# Shaping a nanobody against a YggT family protein

The target is a YggT family protein from Bacillales.

Target sequence: MGSTILQFGQYIFDVYYWLILIAIFGSWFPQFQSSKVGVWVYKLVEPYLNLFRRFIPPLGAIDFSPIIALFAFRFLRGFALEGLRQSLNMIGA

Starting nanobody, numbered sequentially along the chain: QVQLQESGGGLVQAGGSLRLSCAASERDLGDFKVGWFRQAPGREREFLAQIHAGSDATYYAESVKDRTTISRDNAKNTVYLEMNNLNADDTGIYFCAAARGYFGPGPGSFAYWGQGTQVTVSS

All structures and outcomes here are computed predictions, and none reflects a measured affinity.

## Trial 1

Q: Binder Tyr102, in CDR3, packs against target Ile24, Tyr42, Leu49, Arg53 and Pro66, with backbone hydrogen bonds involving Ser27 and Asp63. What would you expect from p.Tyr102Trp?

A: Expect roughly unchanged binding, so the starting design remains the parent, our running best. Tryptophan gives up target Ile24 and the Ser27 bond but gains packing against Ala23 and Asp63, apparently an even trade.

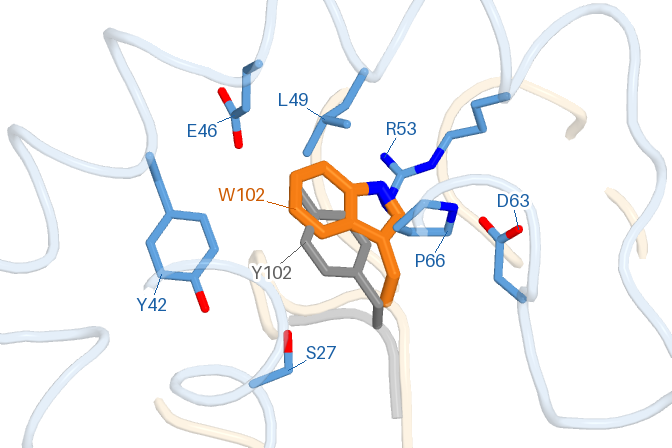
p.Tyr102Trp near target Tyr42, Leu49 and Pro66, with the old side chain gray, the new one orange and target residues blue. The close-ups each come from a single predicted structure, whose polar contacts are dashed; the text goes by what most predictions agree on, which may be fewer bonds.

## Trial 2

Q: In CDR2, binder Ala57 rests on target Pro58, and binder Tyr59 on Gly60 and Ala61. CDR3's Ala99 grazes target Gln33. Would p.Ala57Ser, p.Tyr59Trp and p.Ala99Pro together impair recognition?

A: Yes, predicted recognition suffers, and the parent stays. The variant cannot be placed reliably on the target. Proline might distort the base of CDR3, but no single replacement can be blamed.

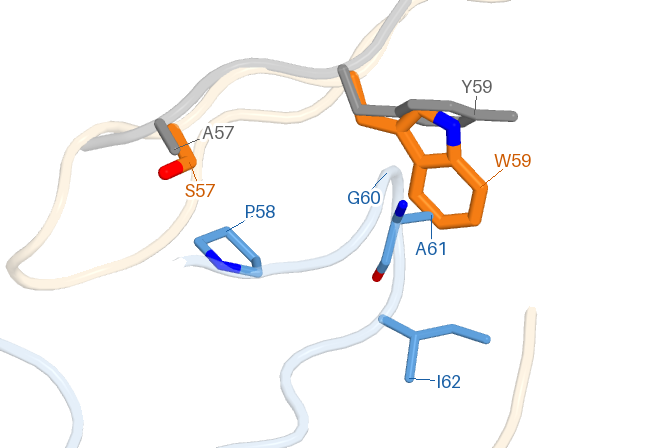
p.Tyr59Trp and p.Ala57Ser, overlaid on the parent's pose, near target Pro58, Gly60 and Ala61.

## Trial 3

Q: Binder Arg100, in CDR3, forms a salt bridge with target Glu46, leans on Tyr42 and bonds to Gln33 through its backbone. If we introduce p.Arg100Phe, should the binder improve?

A: Yes, improvement is expected, and this becomes the parent. Phenylalanine keeps the backbone bond and lies against target Tyr42 and Glu46, while binder Ala53 reaches target Arg53. A ring may suit this helical surface better than a flexible, charged chain.

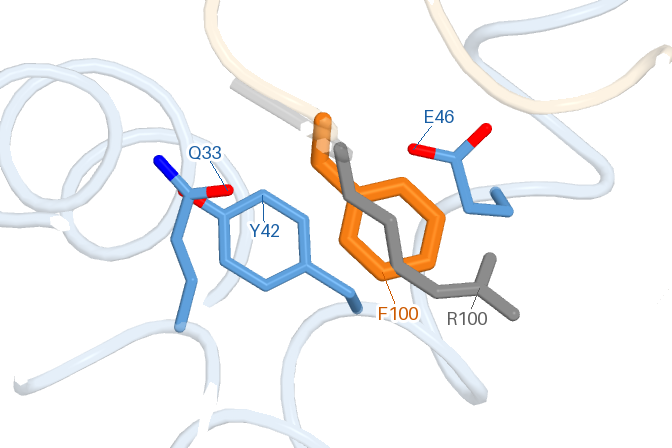
p.Arg100Phe beside target Gln33, Tyr42 and Glu46.

## Trial 4

Q: In CDR3, binder Pro105 sits against target Ala61, while binder Ser109 has no consistent contact. Does a variant with p.Pro105Lys and p.Ser109Ile show enhanced affinity?

A: Yes, predicted affinity rises, and both replacements carry forward. Lys105 only brushes target Ala61, and Ile109 skims Ser27, Pro30 and Gln33. Elsewhere, binder Lys33 and Gln50 add contacts with target Ala61 and binder Phe100 with target Gln33, though binder Ala53 leaves target Arg53. The loop may settle better, but the credit cannot be divided.

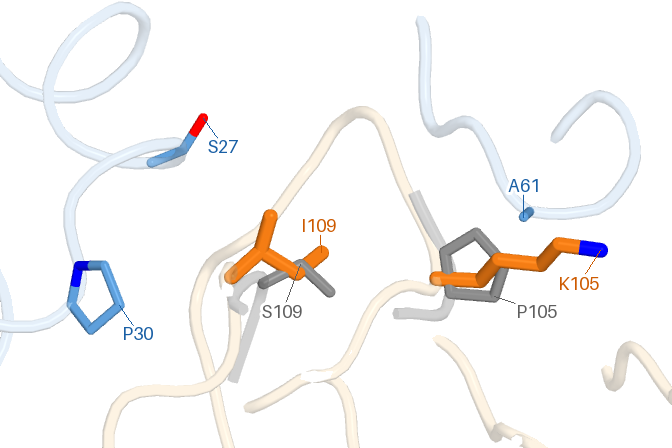
p.Ser109Ile and p.Pro105Lys near target Ser27, Pro30 and Ala61.

## Trial 5

Q: Binder Tyr102 now hydrogen-bonds to target Glu46 while nestling among Ile24, Ser27, Tyr42, Leu49 and Pro66. Would p.Tyr102Phe strengthen the grip?

A: No, the modelled grip weakens, so tyrosine stays. Phenylalanine loses the target Glu46 bond and Tyr42 contact, and binder Lys33 and Gln50 release target Ala61. Binder Arg27 gains a salt bridge to Glu46, but the binder's like-charged Asp31 also approaches it. A large ring that can donate a hydrogen bond seems preferable at 102.

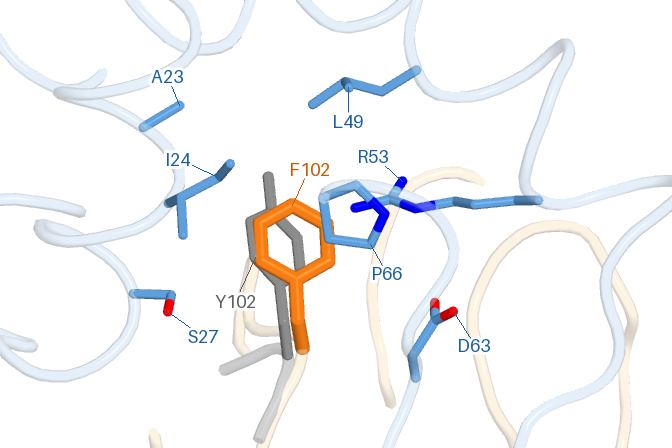
p.Tyr102Phe among target Ile24, Ser27, Leu49 and Pro66.

## Trial 6

Q: Binder His52, in CDR2, contacts target Pro58 and Ala61 and bonds to the Gly60 backbone. What would you expect from p.His52Tyr?

A: Expect much weaker binding; the parent is retained. Tyrosine adds target Asp63 and a bond to the Ala61 backbone, and binder Ala53 and Tyr102 reach target Arg53. However, binder Lys33 and Gln50 lose their hold on Ala61. The longer, hydroxyl-tipped side chain may displace those neighbours, so added contacts need not mean a better fit.

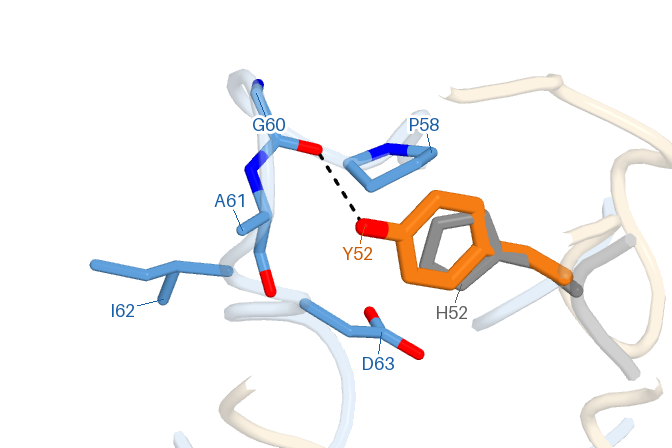
p.His52Tyr beside target Pro58, Gly60, Ala61 and Asp63.

## Trial 7

Q: Binder Gly101, in CDR3, lightly touches target Ser27 and Gln33. Would p.Gly101Thr impair recognition?

A: Yes, the model predicts poorer recognition, and glycine stays. Threonine only grazes target Ser27, and binder Phe100 stops packing against Gln33. A branched side chain probably restricts the backbone between the two neighbouring aromatic residues.

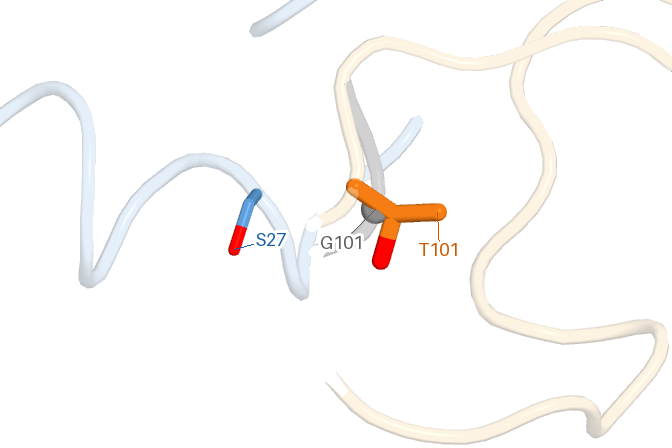
p.Gly101Thr near target Ser27.

## Trial 8

Q: Binder Phe110, in CDR3, makes only glancing contact with target Pro30. If we introduce p.Phe110Tyr, should the binder improve?

A: Yes, the prediction improves, giving a new parent. Tyrosine is just as marginal a contact for Pro30, and binder Lys33 loses its bond to target Ala61. The contacts do not explain this gain.

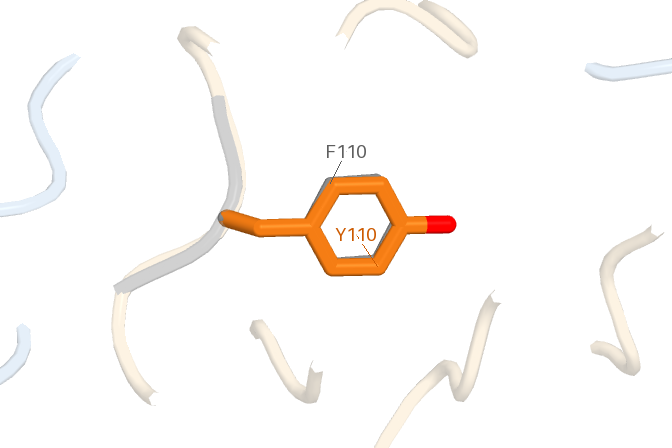
p.Phe110Tyr, with no target residue close enough to draw.

## Trial 9

Q: Binder Ala57 touches target Pro58, binder Tyr102 fills its helical site and bonds to target Glu46, and binder Gly108 skims target Trp28 and Pro30. Do p.Ala57Phe, p.Tyr102Gln and p.Gly108Val together enhance affinity?

A: No, predicted affinity drops sharply, and none is kept. Phe57 adds target Pro57, and Val108 just brushes Pro30. Gln102 bonds to target Ser27 but loses Ile24, Tyr42, Glu46 and Leu49. The missing ring is a plausible cause, though it is not isolated.

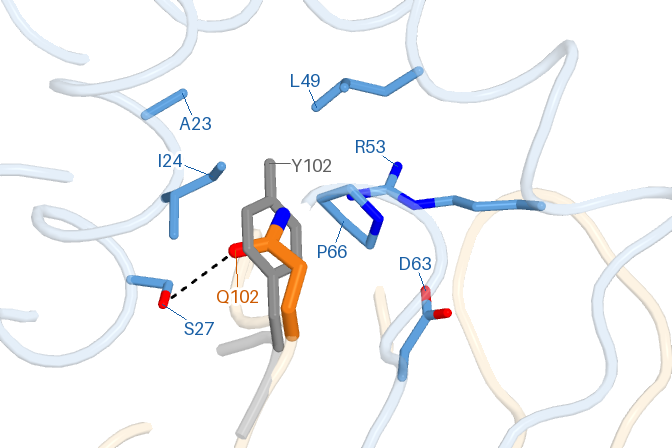
p.Tyr102Gln among target Ile24, Ser27, Leu49 and Pro66.

## Trial 10

Q: Binder His52 lies against target Pro58, Ala61 and Ile62 and bonds to the Gly60 backbone. In CDR3, Ala99 grazes target Gln33 and Gly106 has no lasting contact. Would p.His52Phe, p.Ala99Gly and p.Gly106Ser strengthen the grip?

A: Yes, the modelled grip tightens, and all three enter the parent. Phe52 covers target Pro58, Ala61 and Asp63 without the Gly60 bond, while contacts at 99 and 106 are unchanged. Binder Gly104 gains a backbone bond to target Ala61, binder Lys105 packs there as Gln50 stops doing so, and binder Ser55 meets target Arg53. A ring without tyrosine's hydroxyl may suit this loop, but the gain belongs to the trio.

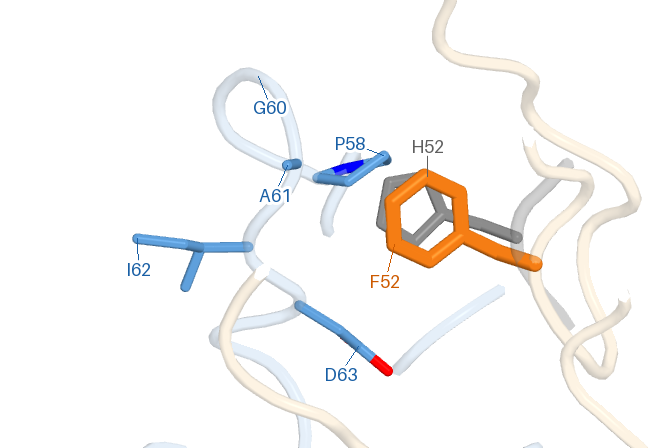
p.His52Phe beside target Pro58, Ala61 and Asp63.

## Trial 11

Q: Binder Gly108, in CDR3, is only just in touch with target Trp28 and Pro30. What would you expect from p.Gly108Arg?

A: Expect about the same binding, leaving the parent in place. Arginine makes the same faint contacts, suggesting that its side chain points into solvent.

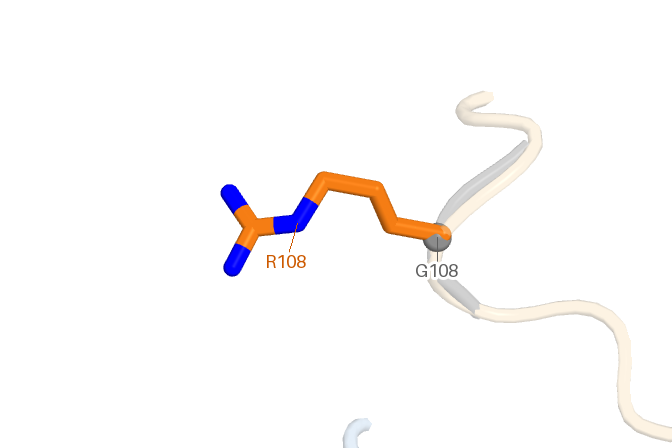
p.Gly108Arg, with no target residue near enough to show.

## Trial 12

Q: Binder Phe103, in CDR3, sits among target Ile24, Trp28, Ile62 and Ile67. Would p.Phe103Ile impair recognition?

A: Yes, recognition is predicted to decline, so phenylalanine stays. Isoleucine reaches only target Trp28 and Ile62. Binder Gln50 and Lys105 also lose target Ala61, and binder Tyr102 loses target Tyr42. This hydrophobic patch seems to need the reach of a ring.

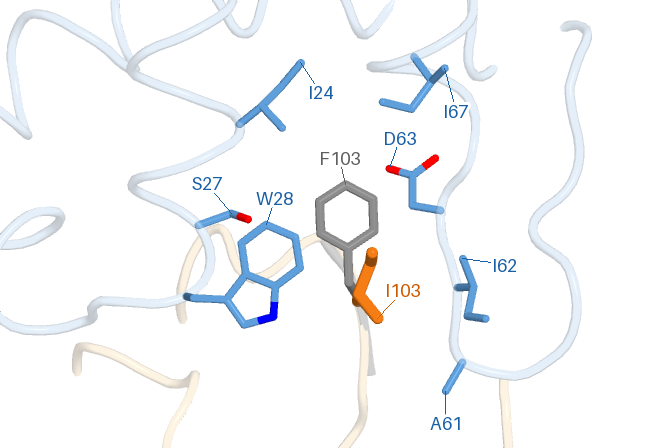
p.Phe103Ile among target Ile24, Trp28, Ile62 and Ile67.

## Trial 13

Q: Binder Lys105 rests against target Ala61. If we introduce p.Lys105Asn, should the binder improve?

A: No meaningful change is expected, and lysine is retained. Asparagine makes the same contact, so neither length nor positive charge appears necessary here.

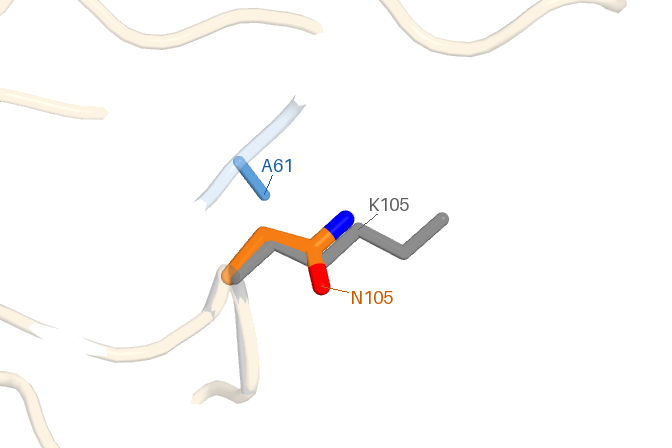
p.Lys105Asn beside target Ala61.

## Trial 14

Q: Binder Ser55, in CDR2, leans on target Arg53. Does the p.Ser55Ala variant show enhanced affinity?

A: No, predicted affinity is comparable, and the parent stands. Alanine merely brushes target Arg53 and Arg54, which suggests that the serine hydroxyl contributes little.

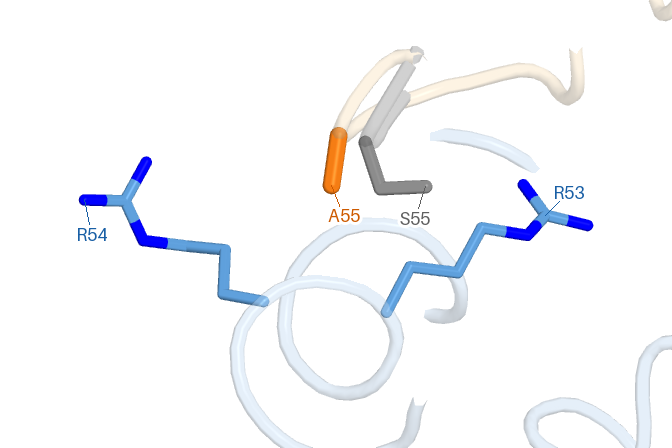
p.Ser55Ala near target Arg53 and Arg54.

## Trial 15

Q: Binder Tyr102 spans target Ile24, Ser27, Tyr42, Leu49 and Pro66 and bonds to Glu46. Binder Ile109 now packs against target Trp28, with a backbone bond to Gln33. Would p.Tyr102His and p.Ile109Val strengthen the grip?

A: No, the modelled grip is far weaker, and both are dropped. His102 bonds to target Arg53 but loses Ile24, Tyr42, Glu46 and Leu49. Val109 only skims target Ser27 and Gln33. Both smaller side chains probably leave space unfilled, though their shares are unknown.

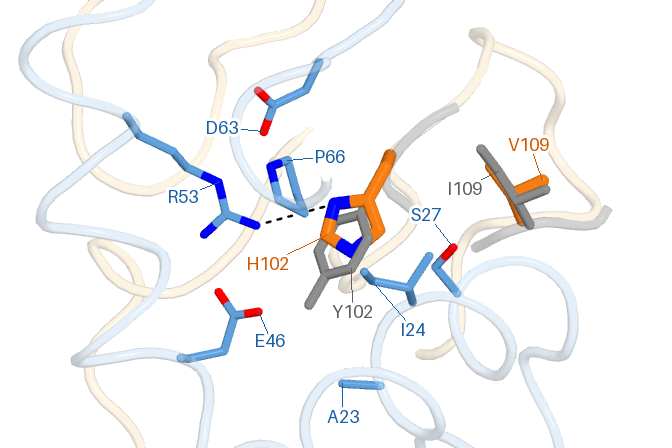
p.Tyr102His and p.Ile109Val, with target Ile24, Ser27, Glu46 and Arg53.

## Trial 16

Q: Binder Tyr102 still contacts target Tyr42 and bonds to Glu46, but the parent has changed since trial 5. What would you expect from p.Tyr102Phe now?

A: Expect weaker binding again, so tyrosine remains. The target Glu46 bond and Tyr42 contact disappear, this time without changes elsewhere. That points more directly to the value of the hydroxyl.

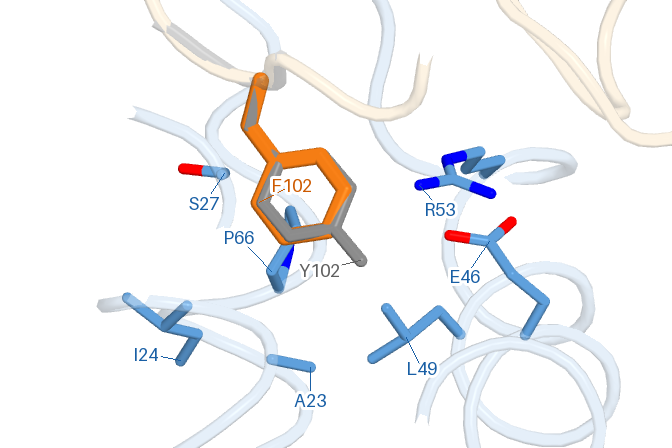
p.Tyr102Phe near target Ile24, Glu46, Leu49 and Pro66.

## Trial 17

Q: In CDR3, binder Gly99 grazes target Gln33, and binder Gly104 bonds backbone to backbone with target Ala61. Would p.Gly99Leu and p.Gly104Tyr impair recognition?

A: Yes, predicted recognition falls steeply, and both glycines stay. No trustworthy bound arrangement emerges. Bulk at either position might disrupt the shape of CDR3, but the pair cannot tell us which matters.

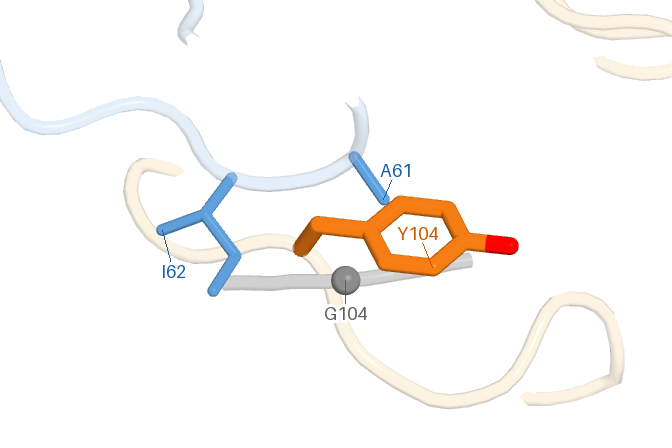
p.Gly104Tyr near target Ala61 and Ile62.

## Trial 18

Q: Binder Phe52 covers target Pro58, Ala61 and Asp63, and binder Ser55 touches target Arg53. If we introduce p.Phe52Lys and p.Ser55Thr, should the binder improve?

A: No, expect a decline, which leaves the parent unchanged. Thr55 keeps the target Arg53 contact, while Lys52 loses Ala61 and forms no salt bridge with Asp63. Lysine may cover this loop less well than a flat ring, although threonine could also contribute.

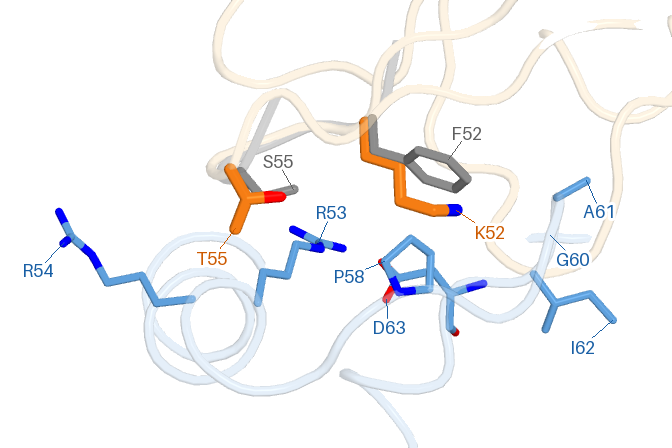
p.Phe52Lys and p.Ser55Thr near target Arg53, Pro58, Ala61 and Asp63.

## The best design

The best design comes from trial 10 and carries p.His52Phe, p.Ala99Gly, p.Arg100Phe, p.Pro105Lys, p.Gly106Ser, p.Ser109Ile and p.Phe110Tyr. It is predicted to bind far better than the starting nanobody, with a confidently modelled interface.

Final sequence: QVQLQESGGGLVQAGGSLRLSCAASERDLGDFKVGWFRQAPGREREFLAQIFAGSDATYYAESVKDRTTISRDNAKNTVYLEMNNLNADDTGIYFCAAGFGYFGKSPGIYAYWGQGTQVTVSS

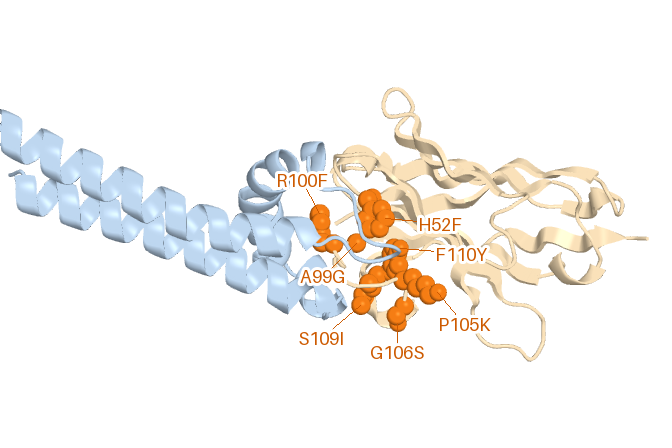
The whole final complex, with the target pale blue, the binder pale orange and side chains that differ from the start as orange spheres.

## What this target wants

The predictions favor three aromatic CDR3 residues against the target's helices. Binder Phe100 lies on target Tyr42 and Glu46, outperforming a salt-bridging arginine. Binder Tyr102 combines broad packing with a hydrogen bond to target Glu46, and only tryptophan matches it, in the starting design. Binder Phe103 fills the patch formed by target Ile24, Trp28, Ile62 and Ile67.

The target loop from Pro58 to Asp63 provides a second hold, through binder Phe52 and hydrogen bonds from binder Gln50 and Gly104 to the Ala61 backbone. Binder Ile109 adds hydrophobic contact with target Trp28, although neither it nor Phe52 is tested alone. Tyrosine is favored at binder position 110 for unclear reasons, while 55, 105 and 108 each tolerate an alternative.

On the binder, the predictions argue against tyrosine at 52, threonine at 101, removing the hydroxyl from Tyr102 and swapping the ring at 103 for isoleucine. Combined replacements also suggest avoiding lysine at 52, smaller polar residues at 102, proline at 99 and bulk at 99 or 104.